The target is a BON domain protein from Roseimaritima, or possibly one domain of it.

Target sequence: MQRPDEILARVDSALKTHPHLRRVLVKSQHQEDRVVLSGSVDTFFLKQMAQEAVRDIPGVDEIDNQLSVDYLP

Starting nanobody, numbered sequentially along the chain: QVKLEESGGGLVQAGGSLRLSCAASGRTFIIKLMGWFRQTPGKERELVAAIEWESGSTHYADSVKGRFTISRDNAKSTVYLQMNSLKPEDTAVYYCAALNTDLTEEYWGPGTQVTVSS

Co-folded model of the target and the binder:
Amino acid sequence: MQRPDEILARVDSALKTHPHLRRVLVKSQHQEDRVVLSGSVDTFFLKQMAQEAVRDIPGVDEIDNQLSVDYLP
Amino acid sequence: QVKLEESGGGLVQAGGSLRLSCAASGRTFIIKLMGWFRQTPGKERELVAAIEWESGSTHYADSVKGRFTISRDNAKSTVYLQMNSLKPEDTAVYYCAALNTDLTEEYWGPGTQVTVSS
């Protein structure tokens, strides 16, 4: 049985080592193995890549993707 | 400017196959990532597959793993999506997308309809 903080540590590590997703933040929610992605990315493409990268991590069941897309002027 | 054009969509029977193509044109655009998204009415566009242009590394949504294959032809600045074992749930408008080297500019094609009959 994995603890939520162990799942979050794996998610954070994966994001920090990802070539394009180092600035994506992760936090847990109380609901069932739900992982929340927060922070901002510059493109919608990256927002959806972050979600998929996290989905592949063992112990992650549901993802609430709250990343904002802040397009640069 | 960069222009993306999709082709290859259409109507296919469940269990069948389609191959989508997306050609990028534009003299000043250097591609870092290209990929395919799909969208059904009332829902947000979802990632289907992406490819890192230089390395060729691929990424897939869980729902398509083992059935879809993304590839690219560097000389033609073209990305392909081979879609096998199609299901009615795959029915959507498929959009080609590309990101520049700084990952700050994204470009989208107009989309191509894929309809999978049950």

Nothing here is measured in a lab: every structure and every change in binding is a computer prediction.

What happens when the nanobody takes K32N, M34I, H59M and L99F together? In CDR1, K32 rests against target H20 and M34 grazes target F45. H59 in CDR2 has no lasting contact, while L99 in CDR3 packs against target T43, F45 and L46. Predicted affinity is much lower, and no reliable binding pose emerges. Phenylalanine may crowd the space around position 99, but no single replacement can be blamed.

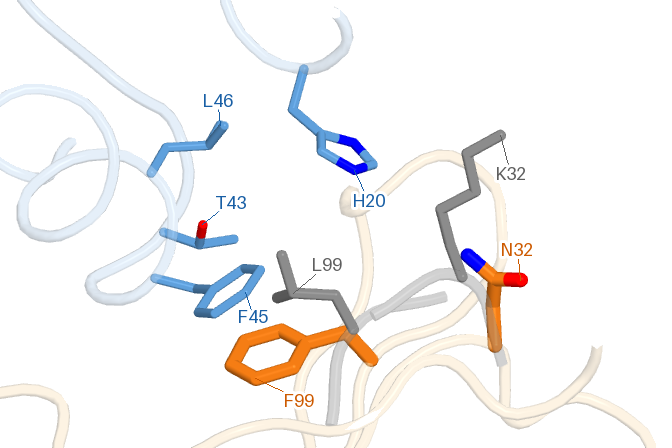
L99F and K32N near target H20, T43, F45 and L46, with old side chains gray, new ones orange and target residues blue. The close-ups each come from a single predicted structure, whose polar contacts are dashed; the description keeps to bonds found in a majority of the models.

How does a variant with L33R, E52Y, L99I and T104I fare? Besides L99, it alters L33, which lies against target H20, F45 and M49; E52, which hydrogen-bonds to target H20; and T104, which touches target D42 and L72. Predicted binding is sharply reduced, with no dependable pose. One plausible cost is putting a charged arginine on a largely hydrophobic patch.

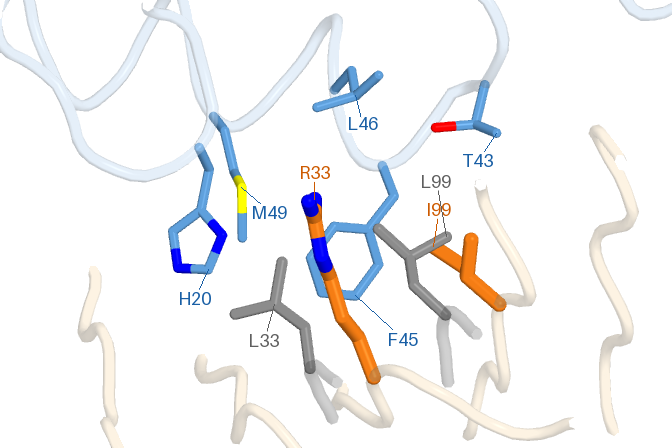
L33R and L99I with target H20, T43, F45, L46 and M49.

What about L33V, L99R, L103G and E106P? The nanobody's L103 packs against target H20 and L46. Its E106 lies against target T43, F44 and Y71, hydrogen-bonding to Y71 and to the backbone of F44 and F45. This variant has far lower predicted affinity and cannot be placed with confidence. Proline cannot supply glutamate's hydrogen bonds, and arginine seems ill suited to L99's greasy surroundings.

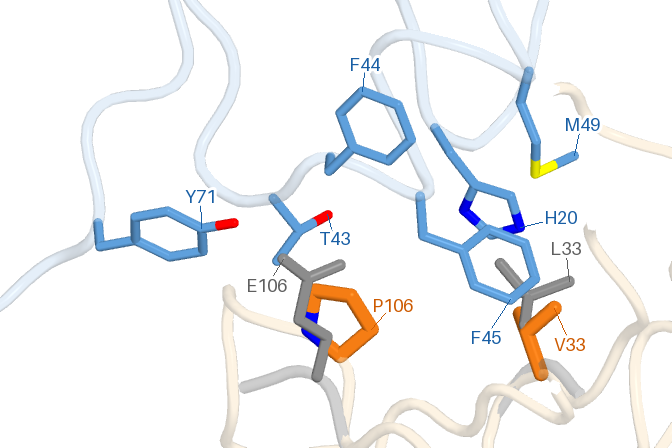
E106P and L33V, laid onto the earlier pose, with target H20, T43, F44, F45, M49 and Y71.

Suppose the replacements are L33G, L103F, T104E and E106K, at positions that between them touch target H20 and the stretch from D42 to L46. What follows? Predicted binding is greatly reduced, and the pose is uncertain. Glycine removes a packing side chain, and lysine cannot accept hydrogen bonds as glutamate does; either could contribute.

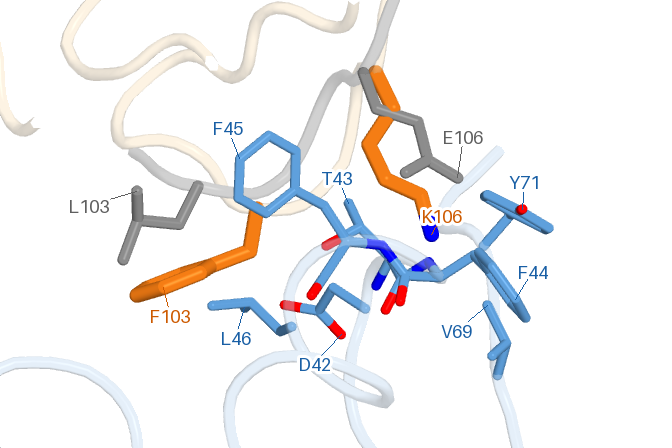
E106K and L103F, laid onto the earlier pose, with target D42, T43, F44, F45, L46, V69 and Y71.

What do A50V, L99R, L103V and E105D do? The nanobody's A50 sits against target F45, both leucines touch target L46, and E105 only brushes target T43. The result is much lower predicted affinity and no convincing pose. Burying arginine at 99 is a possible cause, though it is not tested alone.

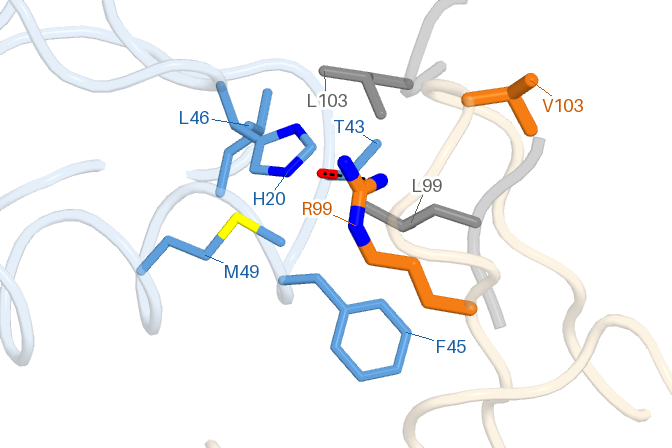
L99R and L103V with target H20, T43, F45, L46 and M49.

What is the effect of E52R alone, at the CDR2 glutamate that packs against and hydrogen-bonds to target H20? Predicted binding is severely reduced, leaving no trustworthy pose. The histidine probably prefers a hydrogen-bond acceptor here, and arginine is a bulky, positively charged donor.

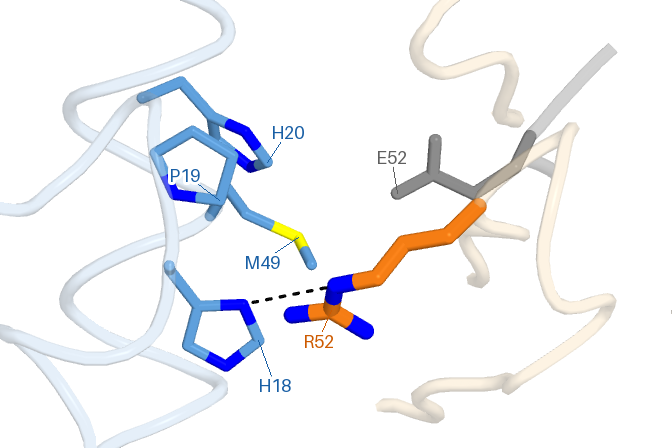
E52R with target H18, P19, H20 and M49.

How does the pair K32D and L103G compare, given that both old residues touch target H20 and the leucine also reaches target L46? Predicted affinity is higher, so both are carried forward. D32 adds a hydrogen bond to its packing on H20, and the backbone of G103 bonds to target T43, although A50 leaves target F45. An acid may suit the histidine while glycine lets CDR3 settle closer, but their shares cannot be separated.

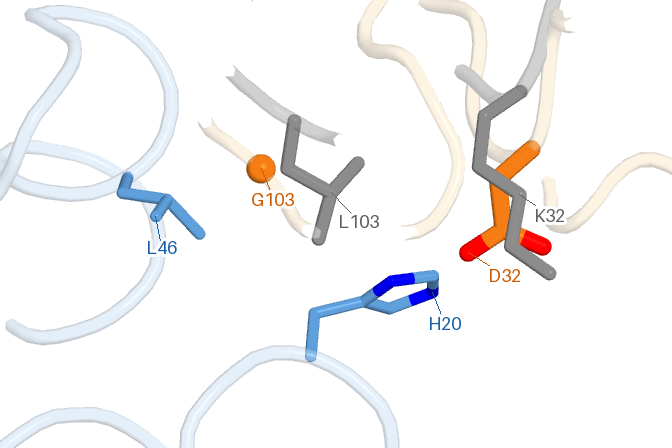
L103G and K32D with target H20 and L46.

What comes of E106D, which shortens the acid bonded to target Y71 and the backbone of target F44 and F45? Predicted binding is improved, making this the best design so far. Aspartate keeps those hydrogen bonds and packs against F45 instead of F44, and the nanobody's W108 also reaches F45. The shorter side chain may seat the loop more snugly, outweighing a lost salt bridge from K65 to target D56 and lost packing by F37 and T104.

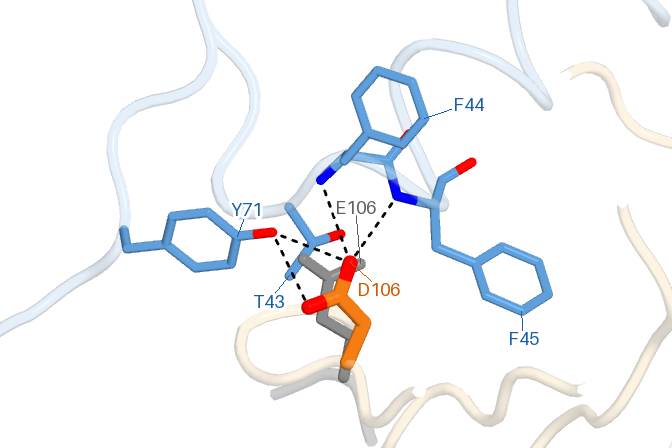
E106D with target T43, F44, F45 and Y71.

What happens on adding L33P, E52D, W53T and E105Q? L33 covers target H20, F45 and M49, E52 bonds to target H20, W53 has no steady partner, and E105 skims target T43. The variant's predicted affinity is higher, and all four replacements stay. P33 keeps the leucine's partners, D52 keeps the hydrogen bond, and T53 and Q105 contribute little contact. F37 regains target F44 and H59 meets target E52, while D32 and G103 lose their hydrogen bonds. Proline might stiffen CDR1, but the contacts do not clearly explain the gain.

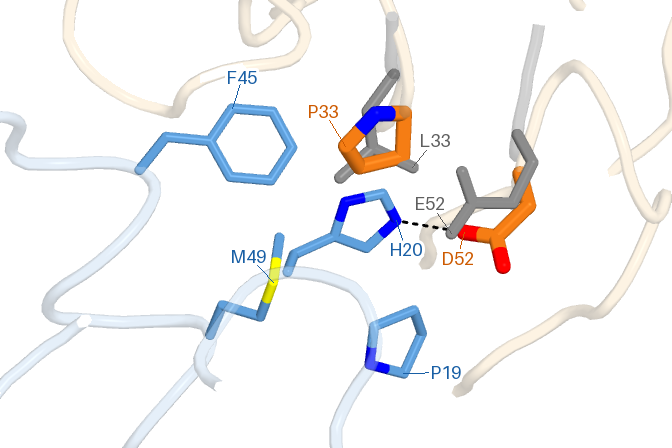
L33P and E52D with target P19, H20, F45 and M49.

How does this design respond to D32Y, L99I, T101Q and G103T? D32 touches target H20, L99 packs on target T43, F45 and L46, T101 has no stable contact, and G103 lies lightly by target D42, T43 and L46. Predicted binding is heavily reduced, without a reliable pose. Branching near the backbone at 99 and 103 could distort CDR3, though the other replacements may matter too.

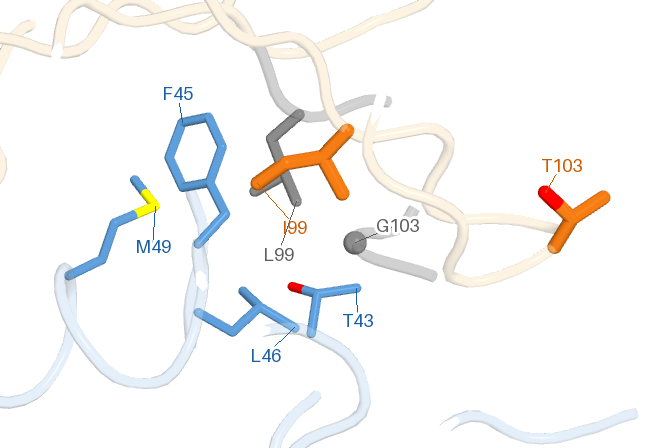
L99I and G103T with target T43, F45, L46 and M49.

What about H59R, D102N, T104L and D106Y? H59 now touches target E52 and bonds to target D56, D102 grazes target R23, T104 rests on target L72, and D106 holds the target's F44 and F45 backbone. Predicted affinity is far lower, and no pose is convincing. Losing the compact acid at 106 is a likely contributor.

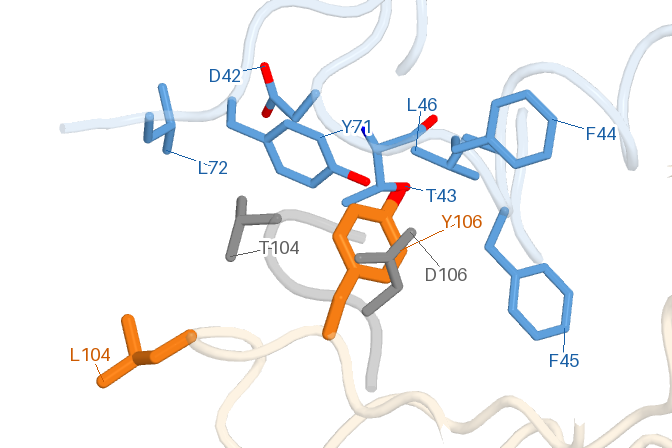
D106Y and T104L, laid onto the earlier pose, with target D42, T43, F44, F45, L46, Y71 and L72.

Where do L99Y and T104N lead, replacing the leucine on target T43, F45 and L46 and the threonine on target L72? They lead to greatly reduced predicted binding. Y99 loses F45, and N104 moves from L72 to target D42. The hydrogen bonds from D52 to target H20 and from D106 to target Y71 also vanish. Despite some new contacts, the pair appears to shift the interface away from its close fit.

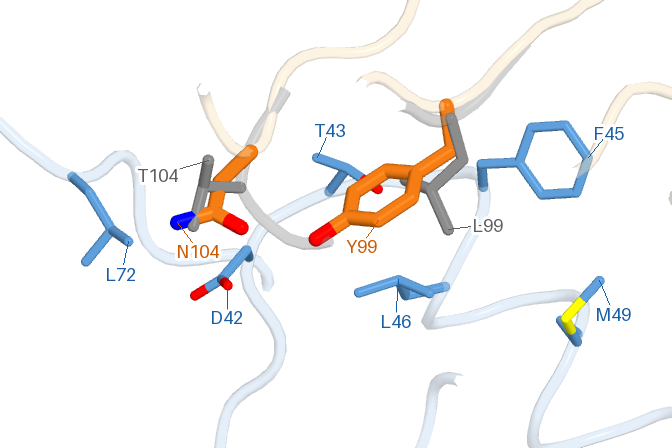
L99Y and T104N with target D42, T43, F45, L46, M49 and L72.

What does G103Y do, where glycine only brushes target D42, T43 and L46? Predicted affinity is lower. The tyrosine packs on target H20 and bonds to it and to the backbone of target P19, but D32 loses H20 and F37 loses target F44. The new contacts seem to come at the expense of existing ones.

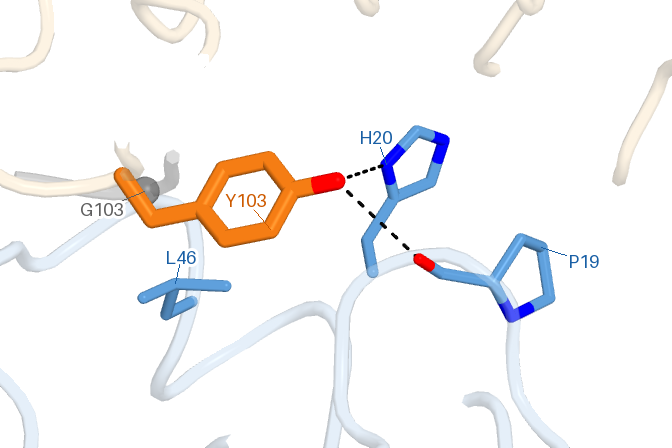
G103Y with target P19, H20 and L46.

How do D32L and D52T fare in place of the acids flanking target H20, the first packing on it and the second hydrogen-bonding? Predicted binding is much reduced. L32 finds no steady partner, T52 touches target P19 and H20 without the hydrogen bond, and P33 slips off target F45 and M49. The acids probably help position the neighboring hydrophobic contacts.

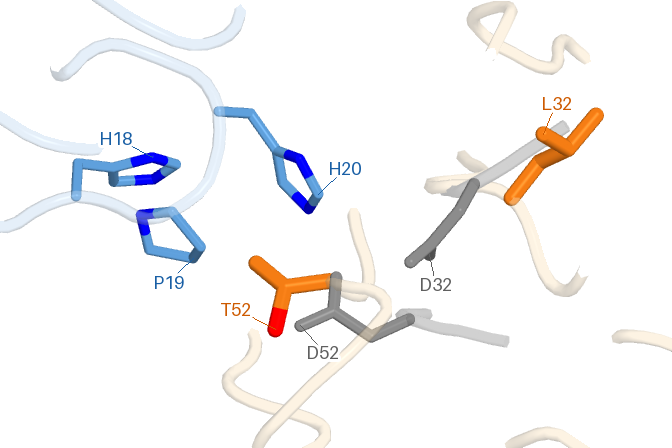
D52T and D32L with target H18, P19 and H20.

What about G103N, a smaller polar replacement for the glycine beside target D42, T43 and L46? This variant has lower predicted affinity than the best design so far. Asparagine packs on L46 and bonds to the backbone of target H20, yet D32 again loses that histidine. As with tyrosine, a side chain here may disturb how H20 meets CDR1.

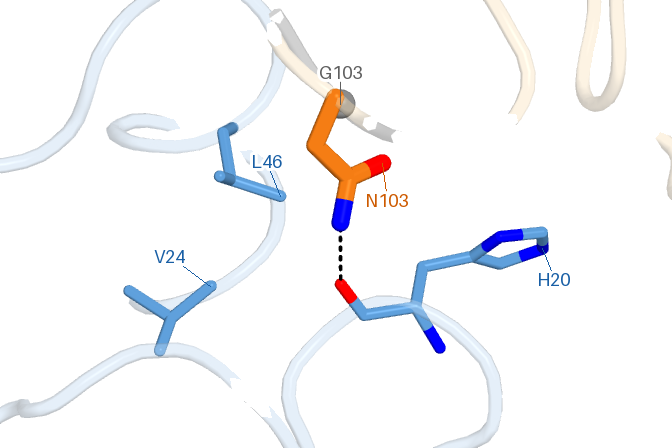
G103N with target H20, V24 and L46.

What results from D32A with D106E, changing the aspartate on target H20 and the one bonded to target F44, F45 and Y71? Predicted binding is reduced. A32 scarcely reaches H20, E106 keeps the hydrogen bonds but packs on F44 instead of F45, and P33 also loses F45. This fits the earlier preference for aspartate at 106, though the alanine may share the cost.

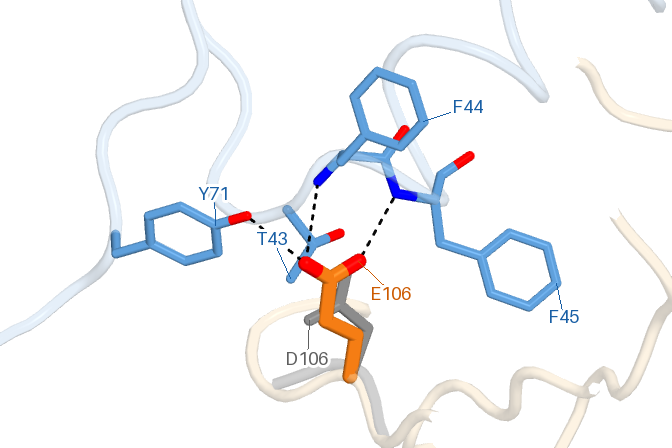
D106E with target T43, F44, F45 and Y71.

What does D106L do alone, at the aspartate that packs on target T43, F45 and Y71 and bonds to Y71 and the F44 and F45 backbone? Predicted affinity is far lower, with no credible pose. Leucine has a similar shape but no side-chain hydrogen bonds, which suggests that polar anchoring matters more here than filling space.

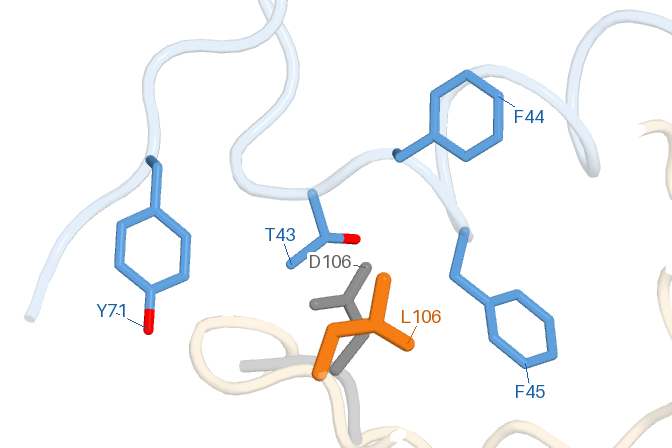
D106L with target T43, F44, F45 and Y71.

The best design overall carries K32D, L33P, E52D, W53T, L103G, E105Q and E106D. Its interface is modelled with confidence, and its predicted affinity is much higher than at the start.

Final sequence: QVKLEESGGGLVQAGGSLRLSCAASGRTFIIDPMGWFRQTPGKERELVAAIDTESGSTHYADSVKGRFTISRDNAKSTVYLQMNSLKPEDTAVYYCAALNTDGTQDYWGPGTQVTVSS

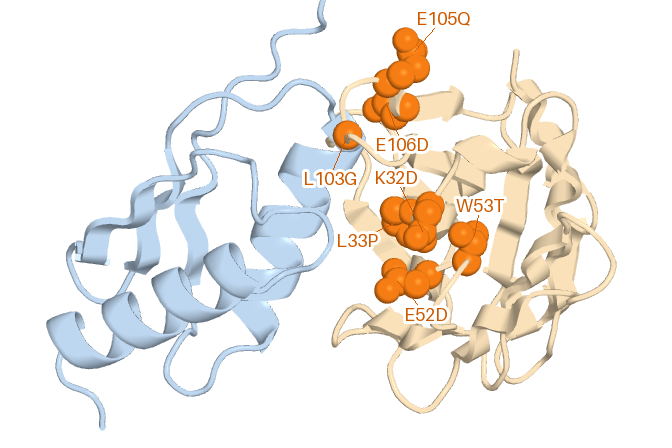
The final complex, with the target pale blue, the binder pale orange and side chains changed from the start as orange spheres.

The predictions favor a binder that surrounds the target's helical F44, F45, L46 and M49 with nonpolar surface. P33, A97 and L99 provide it, along with framework F37 and W108. Every variant replacing L99 does far worse, although none changes it alone. At the start of that helix, the predictions favor a short acid at 106, bonded to the exposed backbone and to target Y71. Target H20 is best served by an acid at 52, with aspartate at 32 alongside and glycine at 103 leaving room.

The final model also pairs the nanobody's E44 with target K47, and its H59 and K65 with target D56, though these contacts are not tested singly. The clearest things to avoid are arginine at 52, a hydrophobic replacement at 106, and side chains at 103 that gain contacts while displacing others.